# Nanobody design against a Vibrio ishigakensis antitoxin domain

A helix-borne arginine, part charged tip and part greasy stem, marks this site, where hydrophobic residues mix with lysine-bearing loops. The target is the Antitoxin Xre/MbcA/ParS-like toxin-binding domain-containing protein of Vibrio ishigakensis, possibly a single domain of it, and the binder is a 118-residue nanobody (VHH). All structures and binding outcomes here are computational estimates, and none has been measured.

Target sequence: MQSQLDKSIQILSTWGANASQVEAILTSEFIQSELETRTKHIIAIQECLELLFSEQKRRVEFMAKKNKSALFPTKKPLEIISSGSLHDLEEVHAKVRSMVCI

Starting nanobody: QVQLVESGGGLVQAGGSLRLSCAASGSFLRILEMGWYRQAPGKERELVAAISIIFDDTYYADSVKGRFTISRDNAKNTVYLQMNSLKPEDTAVYYCAARTRRRSYDYWGQGTQVTVSS

Here is the predicted structure of the unmutated complex.
């Protein structure tokens, strides 16, 4: 758990999340099972991005900057998950996973 | 599955223009990048131009820079290659290709012939 939490914070920071965004997504006030679920989604999103893009610069662009995908027509993925909603995190994960799946 | 259909090839005099189209169908939401390759008789297939579907960045081979323009129409899932100032050495079969994974193009069209007469 602690190593997954540290990894998830590192992933979020790499995508460009500031401290308040990280706190909204992974607040210490969540119980352990909630944090475990959230960290699993964050790590899985990064794993999907690694299958799609070989350069970290492109993964960051996809999450936070330039993204013309029809799956994210209005808000960028990082902006969506920064709501702190588990549903929003799950939705971004599902959309990114749909780009990788068979 | 992704299916790619090229059109717009033909015979044109040197200095003329042609516009190639490539329409994507099937699982086209998975496409990360589309490109045009060409193959002249006795030569290896070469990348001519590419466009990132996700980022809109473009690439051109040195031999076509300034003469060819790649573009796309999101509404029709179609990529175009505008070919201006055509030369006899541009004569080739032009193939549309799509990449759905990080390294290599994994879907290909059947090709369209472009012939540039002197």
């Amino acid at each position: 758990m602690q190593s997954q939490l540290d990894k998830s914070i590192q992933i979020l920071s790499t995508w460009g999340a500031n401290a308040s965004q990280v706190e909204a997504i992974l607040t210490s006030e969540f119980i352990q099972s909630e944090l475990e679920t959230r960290t699993k989604h964050i790590i899985a999103i990064q794993e999907c991005l690694e299958l799609l893009f070989s350069e970290q610069k492109r993964r960051v662009e996809f999450m936070a900057k330039k993204n013309k995908s029809a799956l994210f027509p209005t808000k960028k993925p990082l902006e969506i998950i920064s709501s702190g909603s588990l549903h929003d995190l799950e939705e971004v994960h599902a959309k990114v996973r749909s780009m990788v799946c068979i | 599955q992704v299916q790619l259909v090229e059109s717009g090839g033909g015979l044109v005099q040197a200095g003329g223009s042609l516009r190639l189209s490539c329409a994507a169908s099937g699982s086209f939401l998975r496409i990360l990048e589309m490109g045009w390759y060409r193959q002249a008789p006795g030569k290896e297939r070469e990348l001519v131009a590419a466009i990132s579907i996700i980022f809109d960045d473009t690439y051109y081979a040195d031999s076509v820079k300034g003469r060819f323009t790649i573009s796309r129409d999101n509404a029709k899932n179609t990529v175009y290659l505008q070919m201006n100032s055509l030369k006899p050495e541009d004569t080739a079969v032009y193939y549309c290709a799509a990449r759905t994974r990080r390294r290599s193009y994994d879907y290909w069209g059947q090709g369209t012939q472009v012939t540039v007469s002197s």

Numbering runs sequentially along each chain and follows no antibody scheme. In the starting model, the binder's CDR1 meets target Leu52, Phe53, Met99 and Cys101. CDR2 lies around target Arg58, Phe62 and the Lys66 to Ser69 loop, and CDR3 reaches the stretch from target Glu50 to Ser54. Each round alters the baseline, meaning the best design so far, and is compared with it. Changes always refer to the binder.

## Round 1: p.Leu29Met/p.Asp57Tyr

Once p.Leu29Met/p.Asp57Tyr is introduced, the nanobody is predicted to become a weaker binder. In the baseline, CDR1 Leu29 only grazes target Ala70, while CDR2 Asp57 forms salt bridges with target Arg58 and Lys66. The variant has no reliable pose from which to read new contacts. Losing the aspartate's charge is a plausible cause, but the two changes cannot be separated here. Neither is kept.

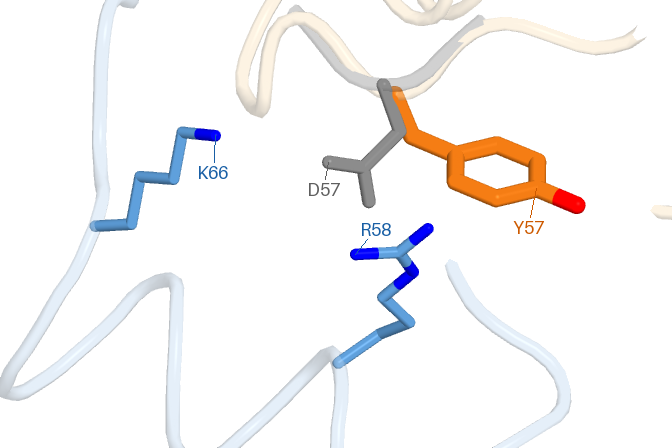
Close-up of p.Asp57Tyr laid onto the earlier pose, with the old side chain in gray, the new one in orange and target Arg58 and Lys66 in blue. Each close-up shows one of several predicted models, with close polar atoms joined by dashes; the text follows the consensus of the predictions, so the two can differ.

## Round 2: p.Asp57Glu

The sequence containing p.Asp57Glu is predicted to bind the target more loosely. Glutamate keeps the negative charge that pairs with target Arg58 and Lys66, yet the complex can no longer be placed with confidence. Charge alone therefore seems insufficient, and the extra methylene may carry the carboxylate past its best position. Asp57 stays.

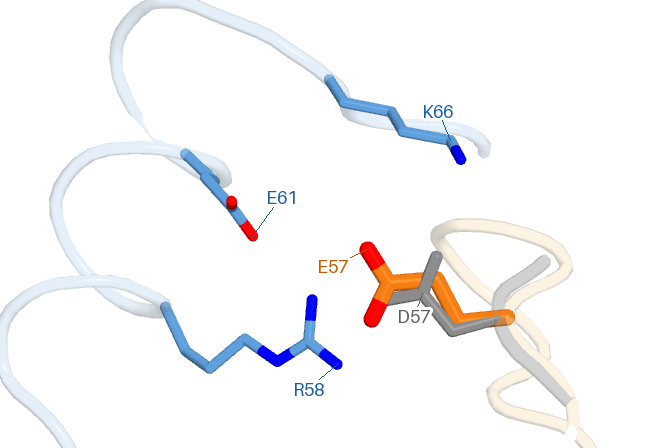
Close-up of p.Asp57Glu laid onto the earlier pose, with target Arg58, Glu61 and Lys66.

## Round 3: p.Leu29Trp

Calculations indicate that p.Leu29Trp strongly favors complex formation with the target. Where leucine merely brushed target Ala70, tryptophan rests against target Leu71 and hydrogen-bonds to the backbone of target Ser98. The likely benefit is that this CDR1 position now combines packing with a polar anchor, which leucine's hydrocarbon side chain cannot supply. Trp29 enters the baseline.

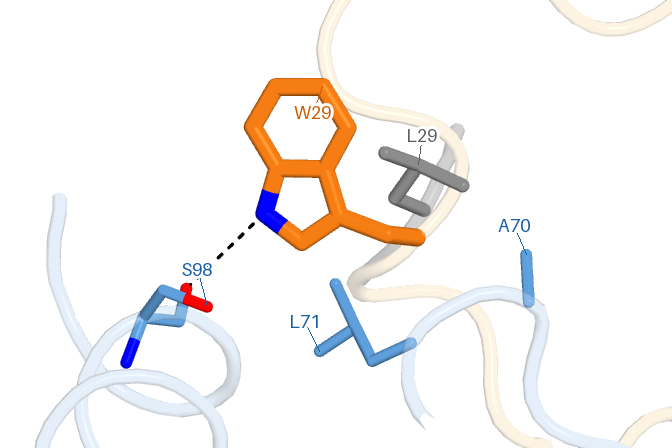
Close-up of p.Leu29Trp with target Ala70, Leu71 and Ser98.

## Round 4: p.Ser27Tyr

With p.Ser27Tyr in place, the nanobody is expected to become a weaker binder. Neither serine nor tyrosine at this CDR1 position makes a lasting contact with the target. Elsewhere, binder Arg30 gains a hydrogen bond to the backbone of target Ser98, and binder Arg102 loses a backbone-to-backbone hydrogen bond with target Leu51. The effect may be indirect, and the local contacts do not explain it. Ser27 is retained.

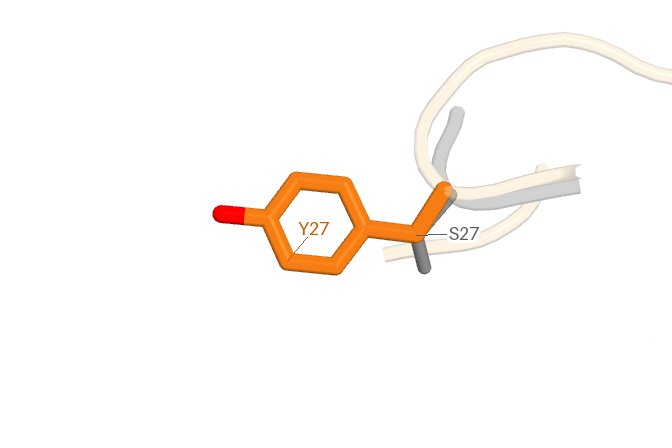
Close-up of p.Ser27Tyr, with no target residue near enough to be drawn.

## Round 5: p.Phe55Ala

The sequence containing p.Phe55Ala is predicted to bind far more loosely. In the baseline, CDR2 Phe55 nestles among target Phe53, Arg58, Glu61, Phe62 and Lys66, and its backbone hydrogen-bonds to that lysine. A phenyl ring suits such a wall of aromatic rings and long side-chain stems. Alanine yields no dependable pose, presumably because a methyl group leaves most of this space empty. The change is dropped.

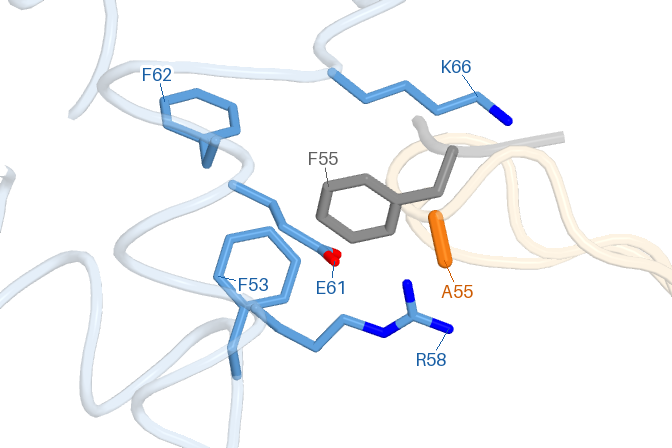
Close-up of p.Phe55Ala laid onto the earlier pose, with target Phe53, Arg58, Glu61, Phe62 and Lys66.

## Round 6: p.Asp57Tyr

Calculations indicate that p.Asp57Tyr, this time alone, strongly disfavors complex formation. In the current baseline, Asp57 makes its salt bridge with target Arg58. Tyrosine is neutral and much bulkier, and no convincing complex emerges. Together with the glutamate result, this suggests that the position needs both negative charge and short reach. The baseline keeps its aspartate.

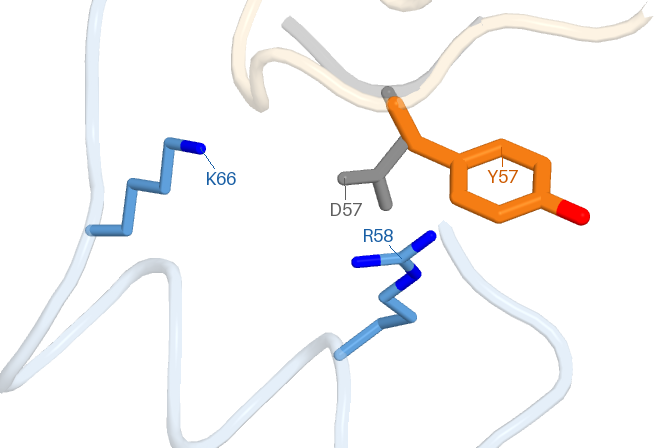
Close-up of p.Asp57Tyr laid onto the earlier pose, with target Arg58 and Lys66.

## Round 7: p.Asp56Asn

Once p.Asp56Asn is introduced, the modelled nanobody becomes a weaker binder. CDR2 Asp56 forms a salt bridge with target Lys68, whereas asparagine holds no steady contact with the target. Binder Arg102 also stops packing against target Ser54. Because the amide is nearly the same size as the carboxylate, the missing charge is the likeliest explanation. Asp56 stays.

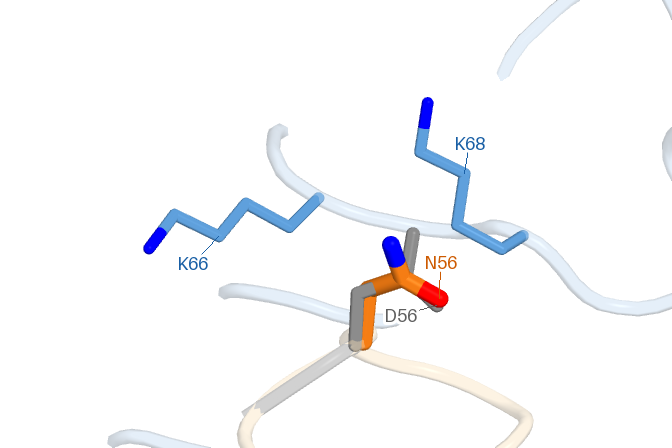
Close-up of p.Asp56Asn with target Lys66 and Lys68.

## Round 8: p.Phe55Gly

The sequence containing p.Phe55Gly is computed to bind much more loosely, and its placement on the target is uncertain. Glycine removes the whole side chain that lay between target Phe53, Phe62 and their neighbors. It could in principle still make the backbone hydrogen bond to target Lys66, so the ring's packing is probably what is missed, as with alanine. Added loop flexibility may also contribute. Phe55 remains.

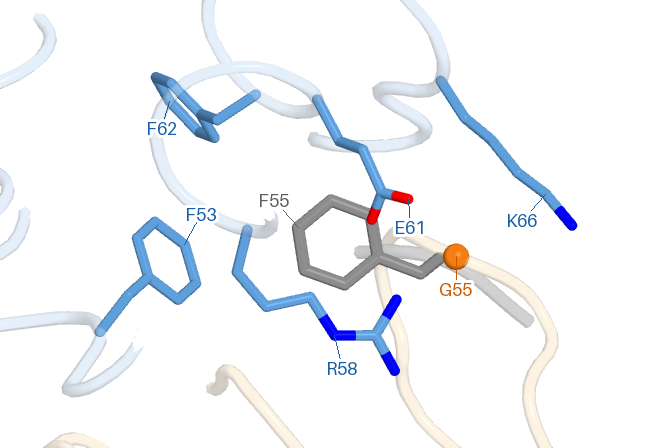
Close-up of p.Phe55Gly laid onto the earlier pose, with target Phe53, Arg58, Glu61, Phe62 and Lys66.

## Round 9: p.Phe55Leu/p.Asp57Tyr

Calculations indicate that p.Phe55Leu/p.Asp57Tyr heavily disfavors complex formation. The pair replaces both the ring that packs beside target Arg58 and the carboxylate that pairs with it, and no trustworthy pose results. Since p.Asp57Tyr is already very damaging alone, this round cannot show whether leucine could stand in for phenylalanine. Both changes are discarded.

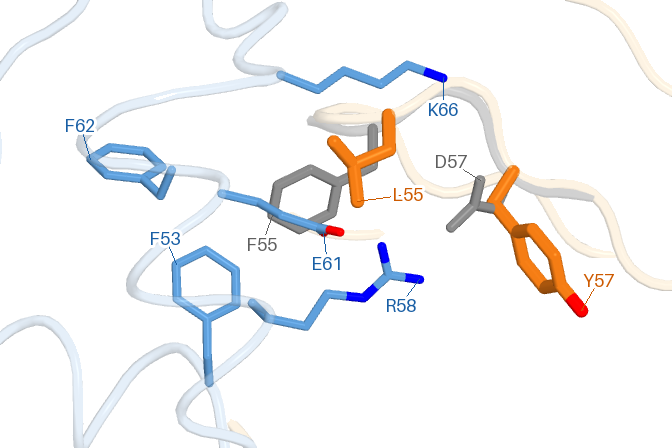
Close-up of p.Phe55Leu/p.Asp57Tyr laid onto the earlier pose, with target Phe53, Arg58, Glu61, Phe62 and Lys66.

## Round 10: p.Leu32Tyr

With p.Leu32Tyr introduced, the nanobody is predicted to become a much weaker binder. CDR1 Leu32 sits against target Leu52 and Phe53, a hydrophobic pairing well suited to a medium-sized aliphatic side chain. The tyrosine variant does not settle into a reliable pose. Its longer, rigid ring may crowd the patch, or its hydroxyl may lack a partner there. Leu32 is kept.

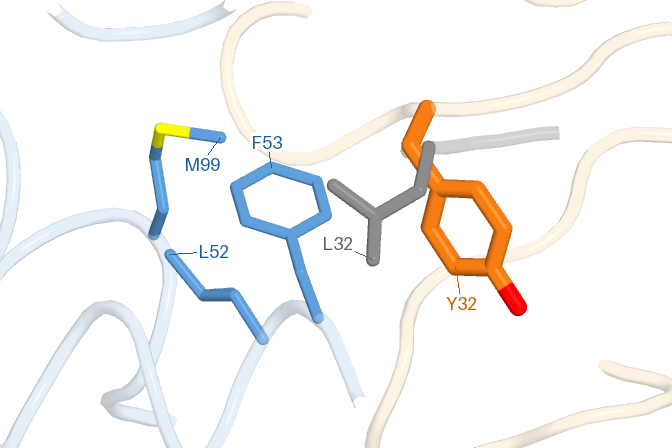
Close-up of p.Leu32Tyr with target Leu52, Phe53 and Met99.

## Round 11: p.Arg30Ser/p.Phe55Met

The sequence containing p.Arg30Ser/p.Phe55Met is expected to bind far more loosely. Baseline Arg30, in CDR1, leans on target Met99 and hydrogen-bonds to the backbone of target Cys101. Serine offers little packing surface in its place, while methionine replaces the flat Phe55 ring with a flexible chain. Either could be responsible, and the variant's geometry is too uncertain to tell. The baseline is unchanged.

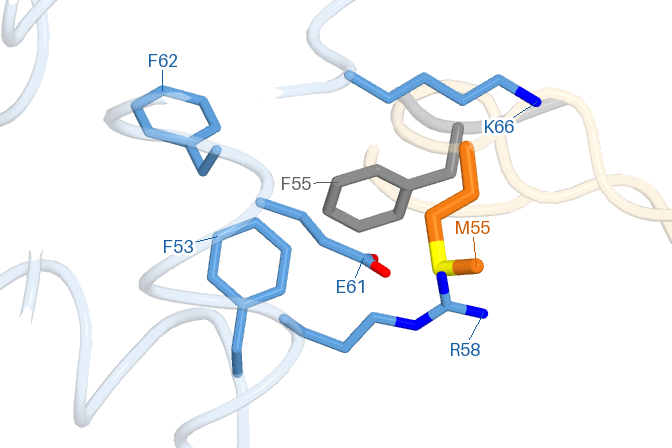
Close-up of p.Phe55Met laid onto the earlier pose, with target Phe53, Arg58, Glu61, Phe62 and Lys66.

## Round 12: p.Ile54Leu/p.Asp56Leu

Calculations indicate that p.Ile54Leu/p.Asp56Leu strongly disfavors the complex, which has no well-defined pose. Binder Ile54, in CDR2, packs against target Phe62 and Ser69 and shares a backbone-to-backbone hydrogen bond with target Lys68. Leucine moves the branch point of that side chain, and the second change removes the Asp56 salt bridge to the same lysine. The lost charge plausibly contributes, as in round 7, but the share due to position 54 is unknown. Neither change is carried forward.

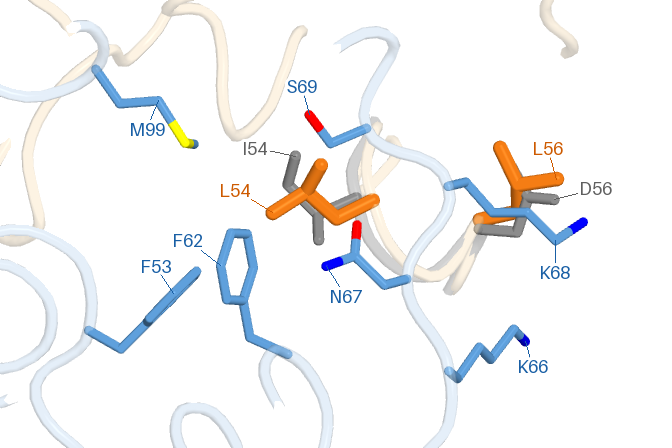
Close-up of p.Ile54Leu/p.Asp56Leu laid onto the earlier pose, with target Phe53, Phe62, Lys66, Asn67, Lys68, Ser69 and Met99.

## Round 13: p.Arg101His

Once p.Arg101His is introduced, the nanobody is predicted to become a tighter binder. The CDR3 arginine only skims target Leu51 and Leu52, whereas histidine packs against target Leu52 and Val100. A compact, largely neutral ring probably suits this hydrophobic spot better than a long, charged chain.

The surrounding contacts shift too. Binder Ile54 takes up packing on target Phe53 as binder Leu32 gives it up, and binder Arg102 loses its hydrogen bonds to the backbones of target Glu50 and Leu51. His101 joins Trp29 in the baseline.

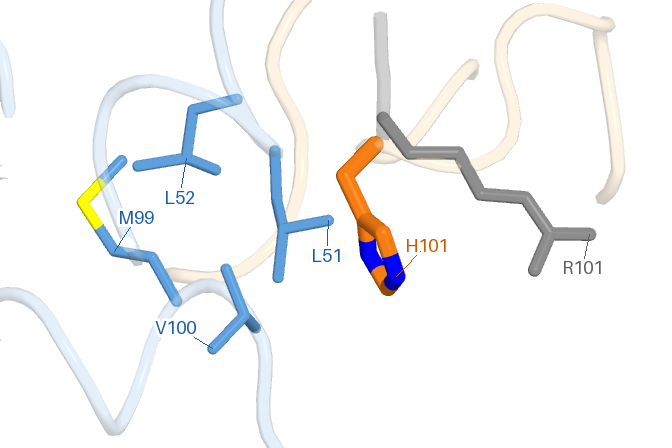
Close-up of p.Arg101His with target Leu51, Leu52, Met99 and Val100.

## Round 14: p.Arg30Ile/p.Ile53Leu

The sequence containing p.Arg30Ile/p.Ile53Leu is predicted to bind more tightly. Ile30 preserves the packing on target Met99 but gives up arginine's hydrogen bond to the backbone of target Cys101, suggesting that a hydrophobic side chain is enough here. At binder position 53 in CDR2, leucine makes only glancing contact with target Lys68 and Ser69, just as isoleucine did. No new contact explains the gain, and neither change can take the credit alone. Both enter the baseline.

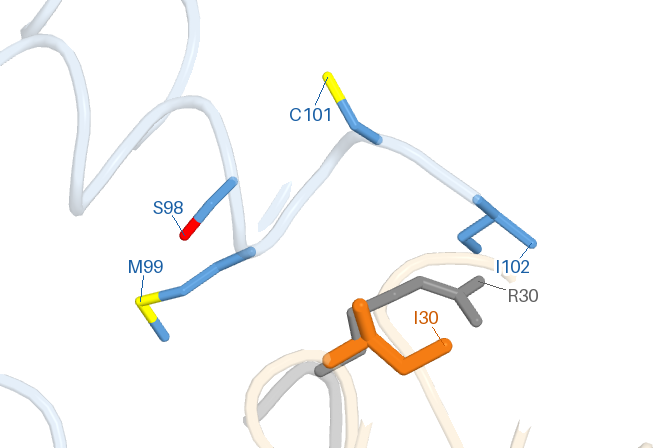
Close-up of p.Arg30Ile with target Ser98, Met99, Cys101 and Ile102.

## Round 15: p.Leu53Trp/p.His101Trp

Calculations indicate that p.Leu53Trp/p.His101Trp disfavors complex formation. Binder Trp53 remains at the margin of target Lys68 and Ser69. Baseline His101 now packs on target Leu52, Val100 and Ile102 and hydrogen-bonds to the Val100 backbone; Trp101 keeps all of this and also reaches target Leu51. In addition, binder Phe55 gains packing on target Lys66, and binder Asn74 gains a hydrogen bond to the backbone of target Lys68.

These added contacts do not account for the decline. One of the large rings may introduce strain, but which one is unresolved. The baseline retains Leu53 and His101.

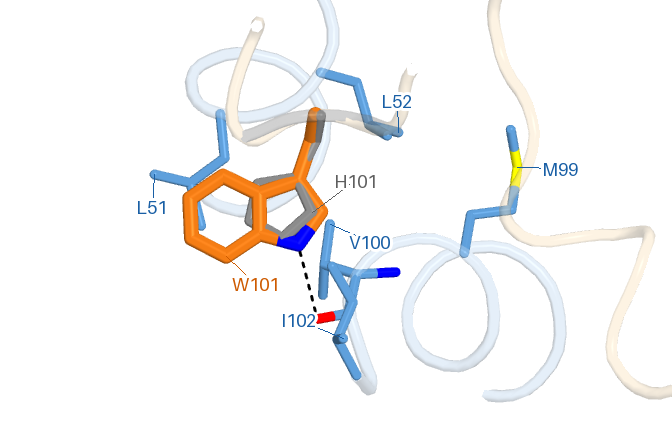
Close-up of p.His101Trp with target Leu51, Leu52, Met99, Val100 and Ile102.

## Round 16: p.Trp29Ile

With p.Trp29Ile in place, the nanobody is computed to become a far weaker binder. Baseline Trp29 packs on target Leu71 and Ser98 and hydrogen-bonds to the serine's backbone. Isoleucine gives no credible pose. Like the original leucine, its side chain cannot form a hydrogen bond, so hydrophobicity alone appears inadequate here. Its branching close to the backbone may also sit poorly in the loop. Trp29 stays.

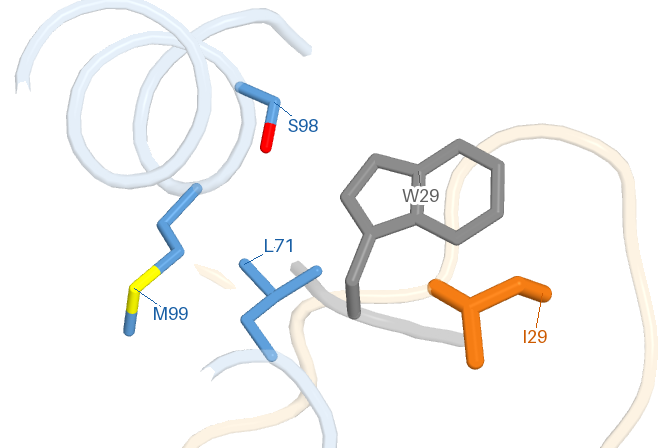
Close-up of p.Trp29Ile laid onto the earlier pose, with target Leu71, Ser98 and Met99.

## Round 17: p.Trp29Asn

The sequence containing p.Trp29Asn is predicted to bind about as tightly as the baseline. Asparagine, though much smaller, still packs on target Leu71 and Ser98 and forms a hydrogen bond to Ser98. Binder Ile54 loses its packing on target Ser69 at little apparent cost. Set beside leucine and isoleucine, this suggests that a polar link to target Ser98 matters more than bulk. With no clear gain, the baseline keeps Trp29.

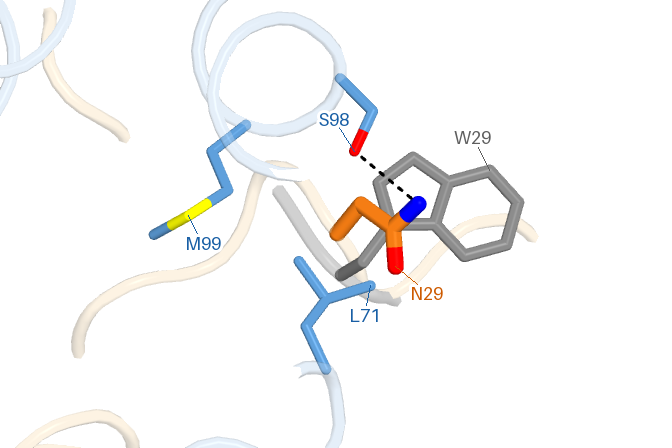
Close-up of p.Trp29Asn with target Leu71, Ser98 and Met99.

## Round 18: p.Phe28Ile

Calculations indicate that p.Phe28Ile is roughly neutral toward complex formation. CDR1 Phe28 just brushes target Ala70, and isoleucine makes no persistent contact. The ring seems to contribute little to the interface, which would explain why a smaller hydrophobic residue is tolerated. The change is not adopted.

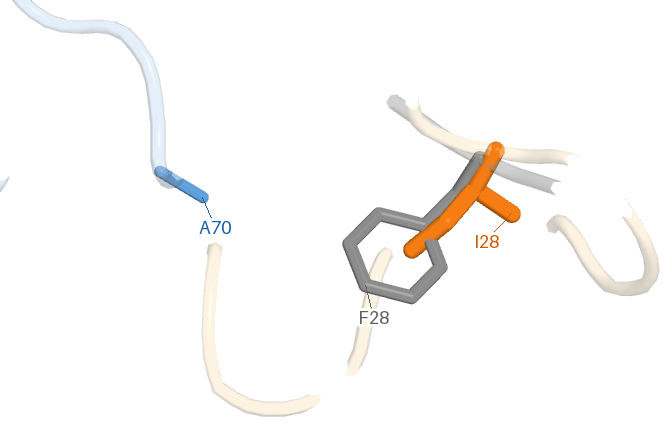
Close-up of p.Phe28Ile with target Ala70.

## Round 19: p.Arg103Phe

Once p.Arg103Phe is introduced, the nanobody is predicted to become a much weaker binder. CDR3 Arg103 lies lightly along target Leu51, Leu52, Phe53 and Ser54, and phenylalanine holds no steady contact there. Binder Trp29 also loses its hydrogen bond to the backbone of target Ser98, and binder His101 loses its packing on target Leu52. The arginine's own contacts seem too slight to explain so large a drop, so it may help position CDR3 and, with it, the rest of the binder. Arg103 is retained.

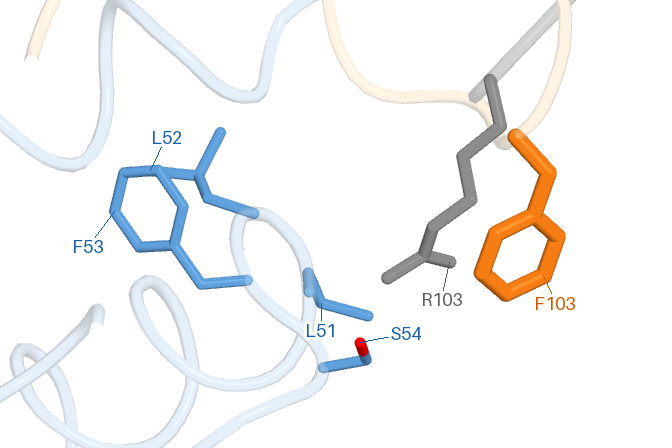
Close-up of p.Arg103Phe with target Leu51, Leu52, Phe53 and Ser54.

## The final design

The best design overall is the baseline set in round 14, which carries p.Leu29Trp/p.Arg30Ile/p.Ile53Leu/p.Arg101His. It is predicted to bind far better than the starting nanobody, and its interface is modelled with confidence.

Final sequence: QVQLVESGGGLVQAGGSLRLSCAASGSFWIILEMGWYRQAPGKERELVAAISLIFDDTYYADSVKGRFTISRDNAKNTVYLQMNSLKPEDTAVYYCAARTHRRSYDYWGQGTQVTVSS

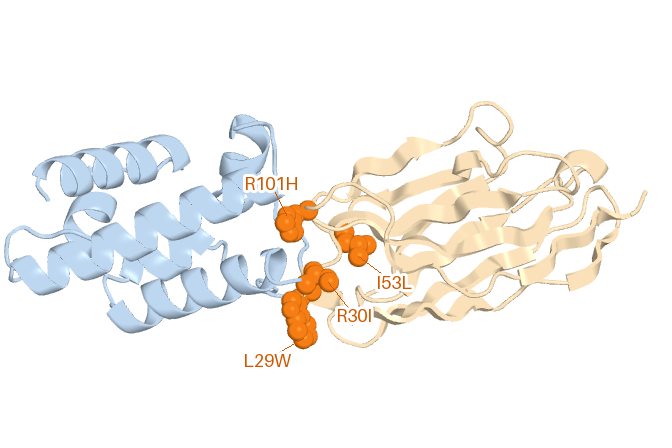
The whole final complex, with the target in pale blue, the binder in pale orange and the side chains that differ from the start as orange spheres.

## What this target wants from a binder

In CDR2, the predictions favor phenylalanine at binder position 55, set among target Phe53, Arg58, Glu61 and Phe62, and a short acid at 57 to pair with target Arg58. They also prefer aspartate to asparagine at 56, although in the final model it packs on target Lys68 and no longer shows the earlier salt bridge. The backbone of that lysine hydrogen-bonds to binder Ile54 and framework Arg72, with Ile54 also packing on target Phe53, Phe62 and Ser69.

In CDR1, they favor a side chain at 29 that can both pack on target Leu71 and hydrogen-bond to target Ser98, as tryptophan and asparagine do. Leu32 suits target Leu52, and Ile30 suits target Met99, though its benefit is seen only together with binder Leu53. In CDR3, they favor histidine at 101 against target Leu52, Val100 and Ile102, with binder Thr100 and Arg102 also resting on that isoleucine.

The predictions disfavor shrinking binder position 55 to alanine or glycine, lengthening or neutralizing 57, and using a purely aliphatic residue at 29. They also argue against tyrosine at 27 or 32, paired tryptophans at 53 and 101, and phenylalanine in place of Arg103. On this target, extra contacts do not guarantee better predicted binding, and a residue with little contact is not always free to change.